Student: How does a binder grip a surface where greasy side chains lie among acidic and polar ones? My target is a phosphopantetheine-binding protein from Actinomycetes.

Target sequence: MTATETAVAAMWAELLGVTPGSVDDDFFELGGQSLTMVRFLARVQETYGIELPVDLLFTGDFTVAEAARAIDRGRLEAAGDTEIAALLTELESLSDEDVLALLAEED

Starting minibinder: GPSPAERELKKALIKVNIPLIVQYIDQVYRERRARGPEDERTDEEVEEELIRHARRFLERPGEFTEEEIEEILAIALERIRELLAAQ

The two are predicted to dock like this:
């Protein structure tokens, strides 16, 4: 189990009163229903600062593994945006003179 | 028969699911609009897909009867039709 899978399993154990036996266990098969589902989504927002894509609930099995994958994807996308912003800031700090000096290097 | 309190709880559980289904529908139509001509599905194909996914979502063990599922799906279909009419 990944660290995120472990965290999801722990959240589900708290919310549902039953510990998932594997990462392939489905939230609703474990007894999840409307209120515990909403509480899980809120817990993910509080813990990771992301909103899970709502299509996770509709387009496949809602397992520990799939929820963890969606969390990891959301966290990676947020980090990538930060890295892109940092790269753009670094590029903007280069002066036109610096760029021209680099281009003038020829032999 | 169910008590008045049990009926009110069931209504609240239904109301929790409707916003999630509406969010999903709205997301699918936003993504469809962003894809433009590359999305070759007809309006009818998209509607059928949305209803199929919403039905599967509501078919949780022990939460809703078939009658309740059909009632929620009717609301979902009405919302789909409202979104299409607003375009």
């Amino acid at each position: 189990m990944t660290a995120t899978e472990t965290a999801v399993a722990a959240m589900w154990a708290e919310l549902l009163g039953v510990t998932p036996g594997s990462v392939d266990d489905d939230f609703f098969e474990l007894g999840g229903q409307s209120l515990t589902m909403v509480r899980f989504l809120a817990r993910v927002q509080e813990t990771y600062g992301i909103e899970l894509p709502v299509d996770l609930l509709f387009t496949g099995d809602f397992t520990v593994a799939e929820a963890a994958r969606a969390i990891d994807r959301g966290r990676l996308e947020a980090a990538g945006d930060t890295e892109i912003a940092a790269l753009l800031t670094e590029l903007e700090s280069l002066s036109d003179e610096d760029v021209l000096a680099l281009l003038a290097e020829e032999d | 028969g169910p008590s008045p309190a049990e009926r009110e709880l069931k209504k609240a559980l239904i109301k929790v699911n409707i916003p999630l289904i509406v969010q999903y529908i709205d997301q699918v139509y936003r993504e469809r609009r962003a894809r433009g001509p590359e999305d070759e599905r007809t309006d009818e194909e998209v509607e059928e897909e949305l209803i199929r996914h919403a039905r599967r979502f509501l078919e949780r063990p022990g939460e809703f009867t078939e009658e309740e599922i059909e009632e929620i799906l009717a609301i979902a279909l009405e919302r789909i039709r409202e979104l299409l009419a607003a375009q």

Tutor: It must cover the grease without stranding the polar groups. Every structure and effect here is computed rather than measured, with outcomes resting on how a prediction model rates the interface. Helices 1 and 2 of the binder, and the loop after them, face target residues including F28, M37, V54, L57 and F58.

Student: What does Q23E+G62D do? Binder Q23 rests on target V54, and G62 grazes target Q33.

Tutor: The modelled interaction gets stronger, making this the incumbent, the design to beat. E23 still rests on V54 and D62 has no steady partner, so the contacts don't explain the gain.

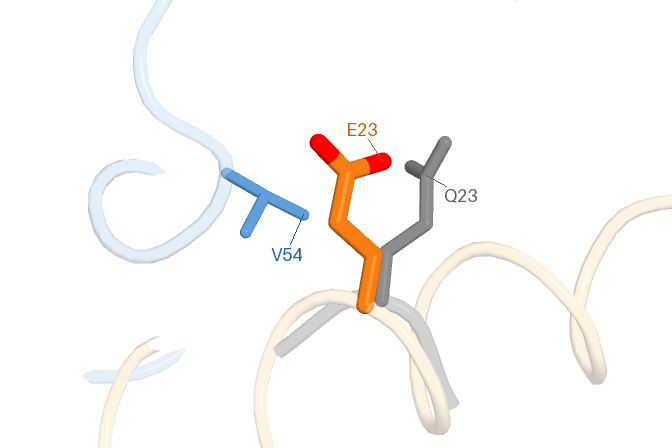
Q23E beside target V54, with old side chains gray, new ones orange and target residues blue. Throughout, dashed lines are the polar contacts of just the one model drawn; some don't hold up in repeat predictions, and the text doesn't count them.

Student: And L20F+A54P+F57H? Binder L20 touches target L57, A54 skims F58, and F57 lies against M37, L57 and F58.

Tutor: Predicted affinity is far lower, and no reliable pose emerges. Proline may disrupt helix 2, though either other mutation could contribute.

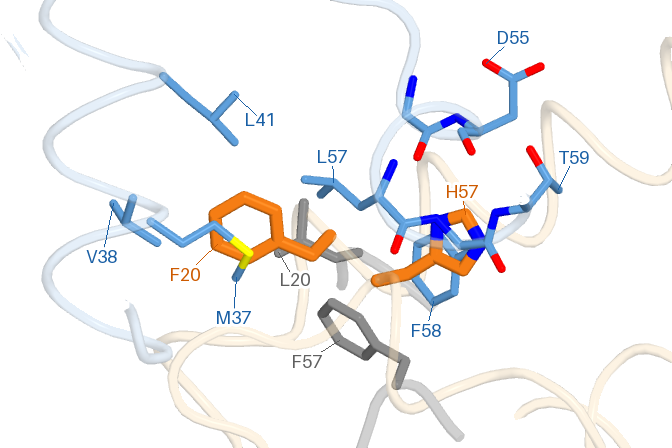
F57H and L20F, overlaid on the earlier pose, near target M37, L57 and F58.

Student: What about Y24F? This helix 1 tyrosine contacts target V54, D55, F58 and T59.

Tutor: The modelled interface deteriorates sharply. F24 keeps all but V54, and binder V16 leaves target S34. Removing the hydroxyl may shift how this particular design sits.

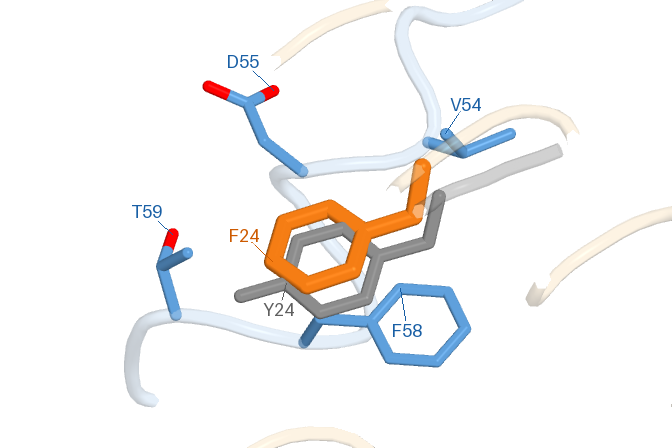
Y24F with target V54, D55, F58 and T59.

Student: How does V16I+H53N+D62R fare? Binder V16 touches target S34 and V38, H53 touches T59, and D62 has no steady partner.

Tutor: It is favored by the calculation and becomes the incumbent. I16 meets target L35, which binder L13 releases; N53 meets F58, and R62 brushes Q33. Arginine may suit this acidic target, but no mutation can be credited separately.

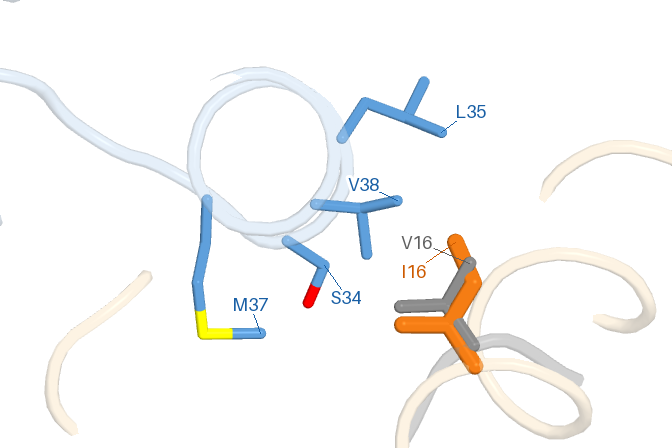
V16I with target S34, L35, M37 and V38.

Student: Consider L9Y+R56Y+E63T. Binder L9 has no steady contact, R56 skims target F58, T59 and G60, and E63 touches Q33 and hydrogen-bonds to S34.

Tutor: The modelled interaction gets much weaker. Y9 grazes Q33 and Y56 hydrogen-bonds to target D61, but T63 loses its hold. Threonine is probably too short to replace glutamate, although contacts shift elsewhere too.

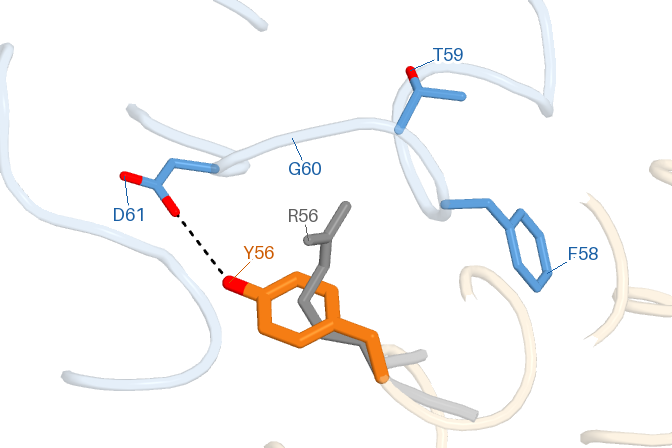
R56Y with target F58, T59, G60 and D61.

Student: And N17H+F57I? Binder N17 hydrogen-bonds to target S34, while F57 covers M37, L57 and F58.

Tutor: The calculation strongly disfavors it and cannot place the binder with confidence. Changing a polar anchor and a broad ring together may remove too much support.

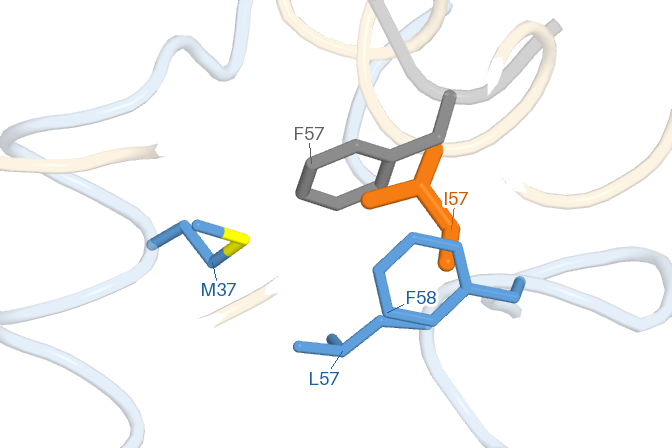
F57I, overlaid on the earlier pose, with target M37, L57 and F58.

Student: What of L20D+R56M+F57Y? Binder L20 touches target L57 and F58, R56 skims F58 through G60, and F57 covers M37, L57 and F58.

Tutor: Predicted affinity is lower. M56 has no steady partner, Y57 trades M37 for F28, and D20 lies against V54, L57 and F58. Burying a charge in that grease is a plausible cost.

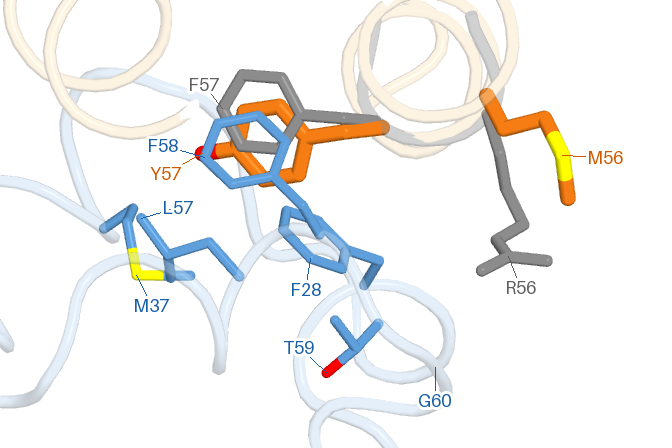
F57Y and R56M near target F28, M37, L57, F58 and G60.

Student: Suppose we take Y24H+F57H. Binder Y24 spans target V54, D55, F58 and T59; F57 spans M37, L57 and F58.

Tutor: The modelled interface is about as good, so the incumbent stays. H24 retains D55 and F58; H57 retains M37 and F58 and hydrogen-bonds to the L57 backbone. Flat rings apparently serve even when polar, so F57H alone probably doesn't explain the earlier lost pose.

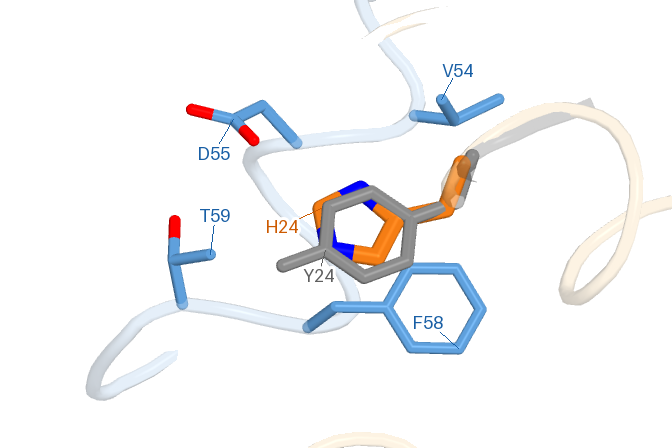
Y24H with target V54, D55, F58 and T59.

Student: What happens with I16Y? Binder I16 sits against target L35.

Tutor: The modelled interaction gets weaker. Y16 still touches L35, but binder E63 slips off Q33, suggesting that the bulky ring disturbs the nearby loop.

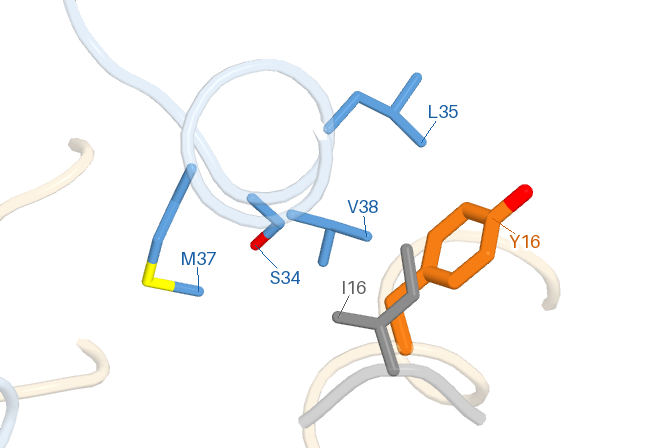
I16Y with target S34, L35, M37 and V38.

Student: And Y24V+N53L+R62S? Binder Y24 spans target V54, D55, F58 and T59, N53 touches F58, and R62 brushes Q33.

Tutor: Predicted affinity is much lower, with no dependable pose. Valine may be too small to stand in for a ring, though the other mutations cloud that inference.

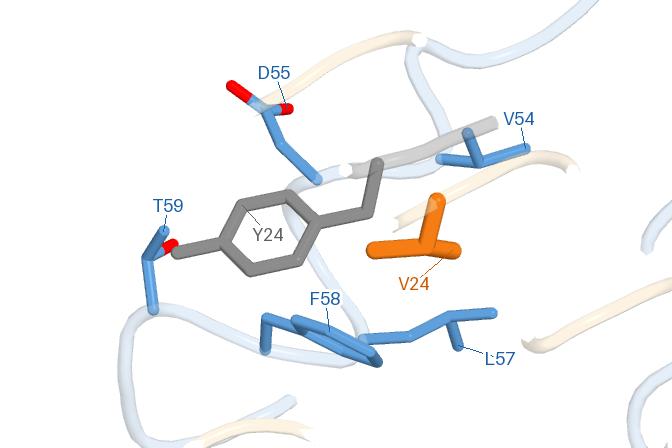
Y24V near target V54, D55, F58 and T59.

Student: How about P61L? At the end of helix 2, binder P61 touches target F28 and Q33, its backbone hydrogen-bonding to Q33.

Tutor: The modelled interface improves, giving a new incumbent. L61 keeps those contacts. Binder L20 gains M37, Q27 gains D55 and F57 gains F28, while Y24 releases V54. Replacing rigid proline may let the binder settle more snugly.

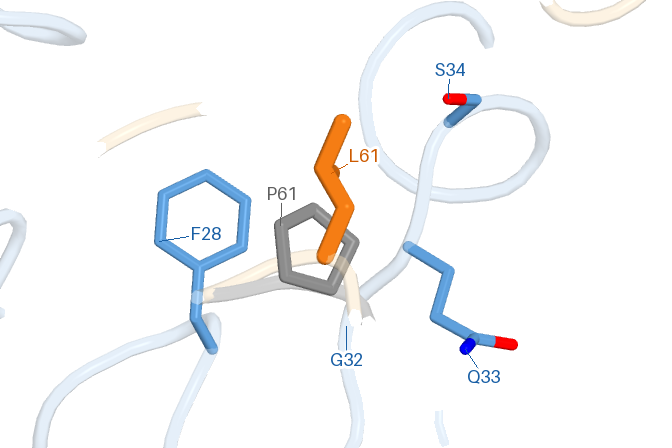
P61L with target F28, G32, Q33 and S34.

Student: What does R62L do? In this incumbent, binder R62 forms a salt bridge with target E29 and hydrogen-bonds to the F28 backbone.

Tutor: It is heavily disfavored by the calculation. L62 merely grazes Q33. Leucine offers neither charge nor a side-chain hydrogen-bond donor, which likely explains the drop.

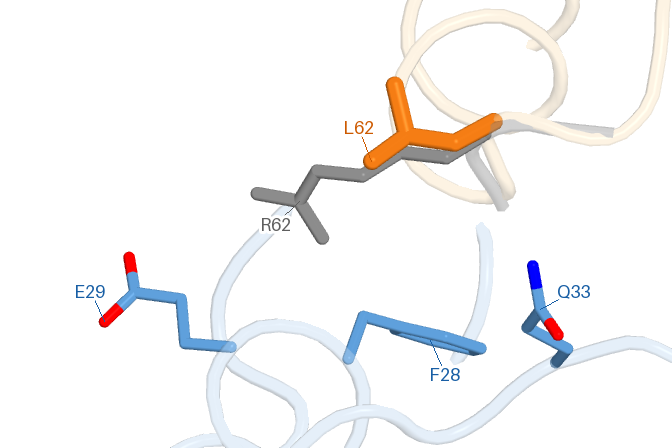
R62L with target F28, E29 and Q33.

Student: And R32H+E48R? Neither binder residue steadily contacts the target.

Tutor: Predicted affinity hardly moves, and the incumbent remains. Binder Q27 releases D55, but neither replacement engages the target, so these positions seem tolerant.

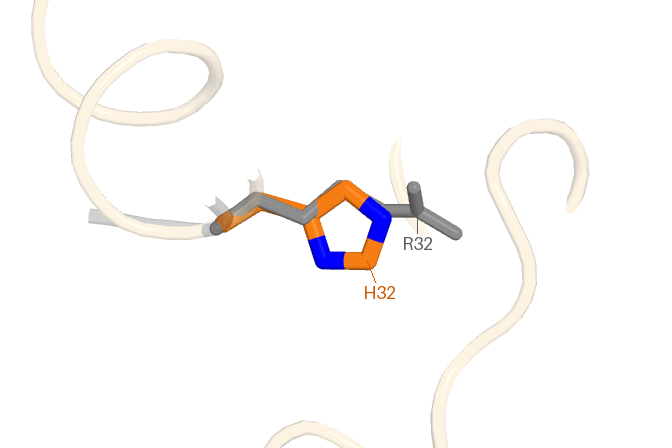
R32H, with no target residue near enough to draw.

Student: Take A54M+L61F+E63F. Binder A54 touches target F58, L61 holds F28 and Q33, and E63 touches Q33 and hydrogen-bonds to S34.

Tutor: The modelled interface deteriorates badly. M54 keeps F58. F61 adds S34 but loses the backbone bond to Q33, and F63 finds no steady partner. Extra grease seems a poor exchange for those hydrogen bonds.

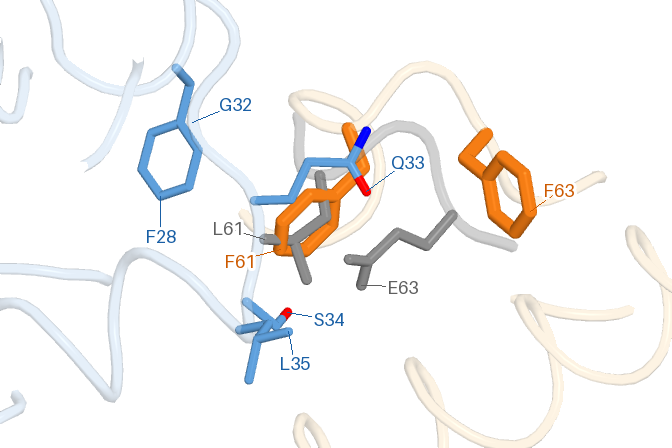
L61F and E63F near target F28, Q33, S34 and L35.

Student: What about K11E+Y24F? Binder K11 has no steady contact, and Y24 touches target D55, F58 and T59.

Tutor: The calculation shows no real preference, so the incumbent stays. E11 is unengaged, and F24 keeps the tyrosine's contacts.

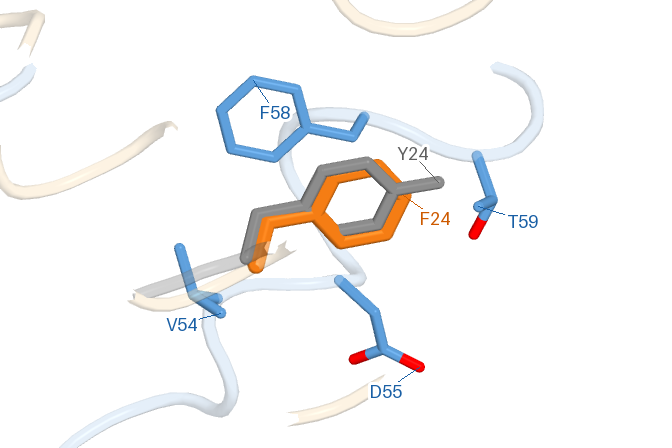
Y24F, from the double mutant, with target V54, D55, F58 and T59.

Student: And Y24F alone, at that same D55, F58 and T59 patch?

Tutor: Again predicted affinity is essentially level, with those contacts intact. The mutation that was costly earlier is tolerated here, perhaps because this incumbent's Y24 has already left V54. A mutation's effect can depend on its background.

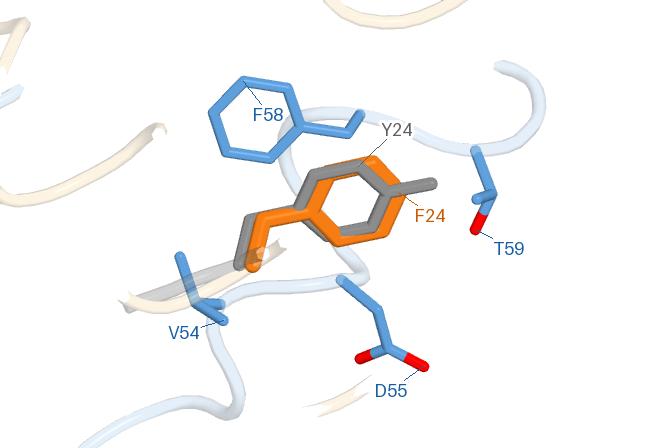
Y24F alone with target V54, D55, F58 and T59.

Student: How does R56K+R60E+L61G fare? Binder R56 bonds to target D61 and the G60 backbone, R60 pairs with D26 and touches F28, and L61 holds F28 and Q33.

Tutor: The modelled interaction gets far weaker. K56 keeps G60 but loses the salt bridge, E60 puts negative charge beside D26, and G61 retains only its backbone bond. Repulsion and lost packing probably combine.

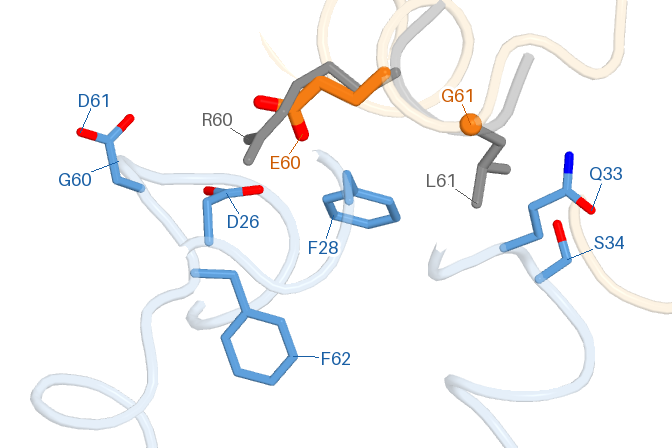
R60E and L61G near target D26, F28, Q33 and S34.

Student: Which design comes out best?

Tutor: The incumbent carrying V16I+Q23E+H53N+P61L+G62R. Its predicted affinity is far higher than the starting design's, and its interface is confidently modelled.

Final sequence: GPSPAERELKKALIKINIPLIVEYIDQVYRERRARGPEDERTDEEVEEELIRNARRFLERLREFTEEEIEEILAIALERIRELLAAQ

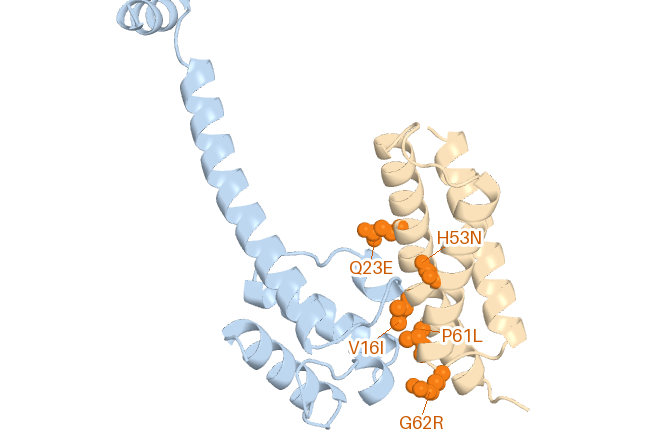
The final complex, target pale blue and binder pale orange, with side chains that differ from the start as orange spheres.

Student: So what does this target want from a binder?

Tutor: The predictions favor a hydrophobic center, with binder L20, I21 and F57 covering target M37, L57 and F58. They favor flat rings at binder positions 24 and 57, though which ring works depends on context, and aliphatic side chains at 16 and 61. Around the rim, binder N17 and E63 hydrogen-bond to target S34, while R56, R60 and R62 pair with target D61, D26 and E29.

They argue against tyrosine at binder position 16 and leucine at 62. Less certainly, since these mutations came in groups, they discourage acids at 20 or 60, proline within helix 2, and giving up the rings or the hydrogen bonds to S34.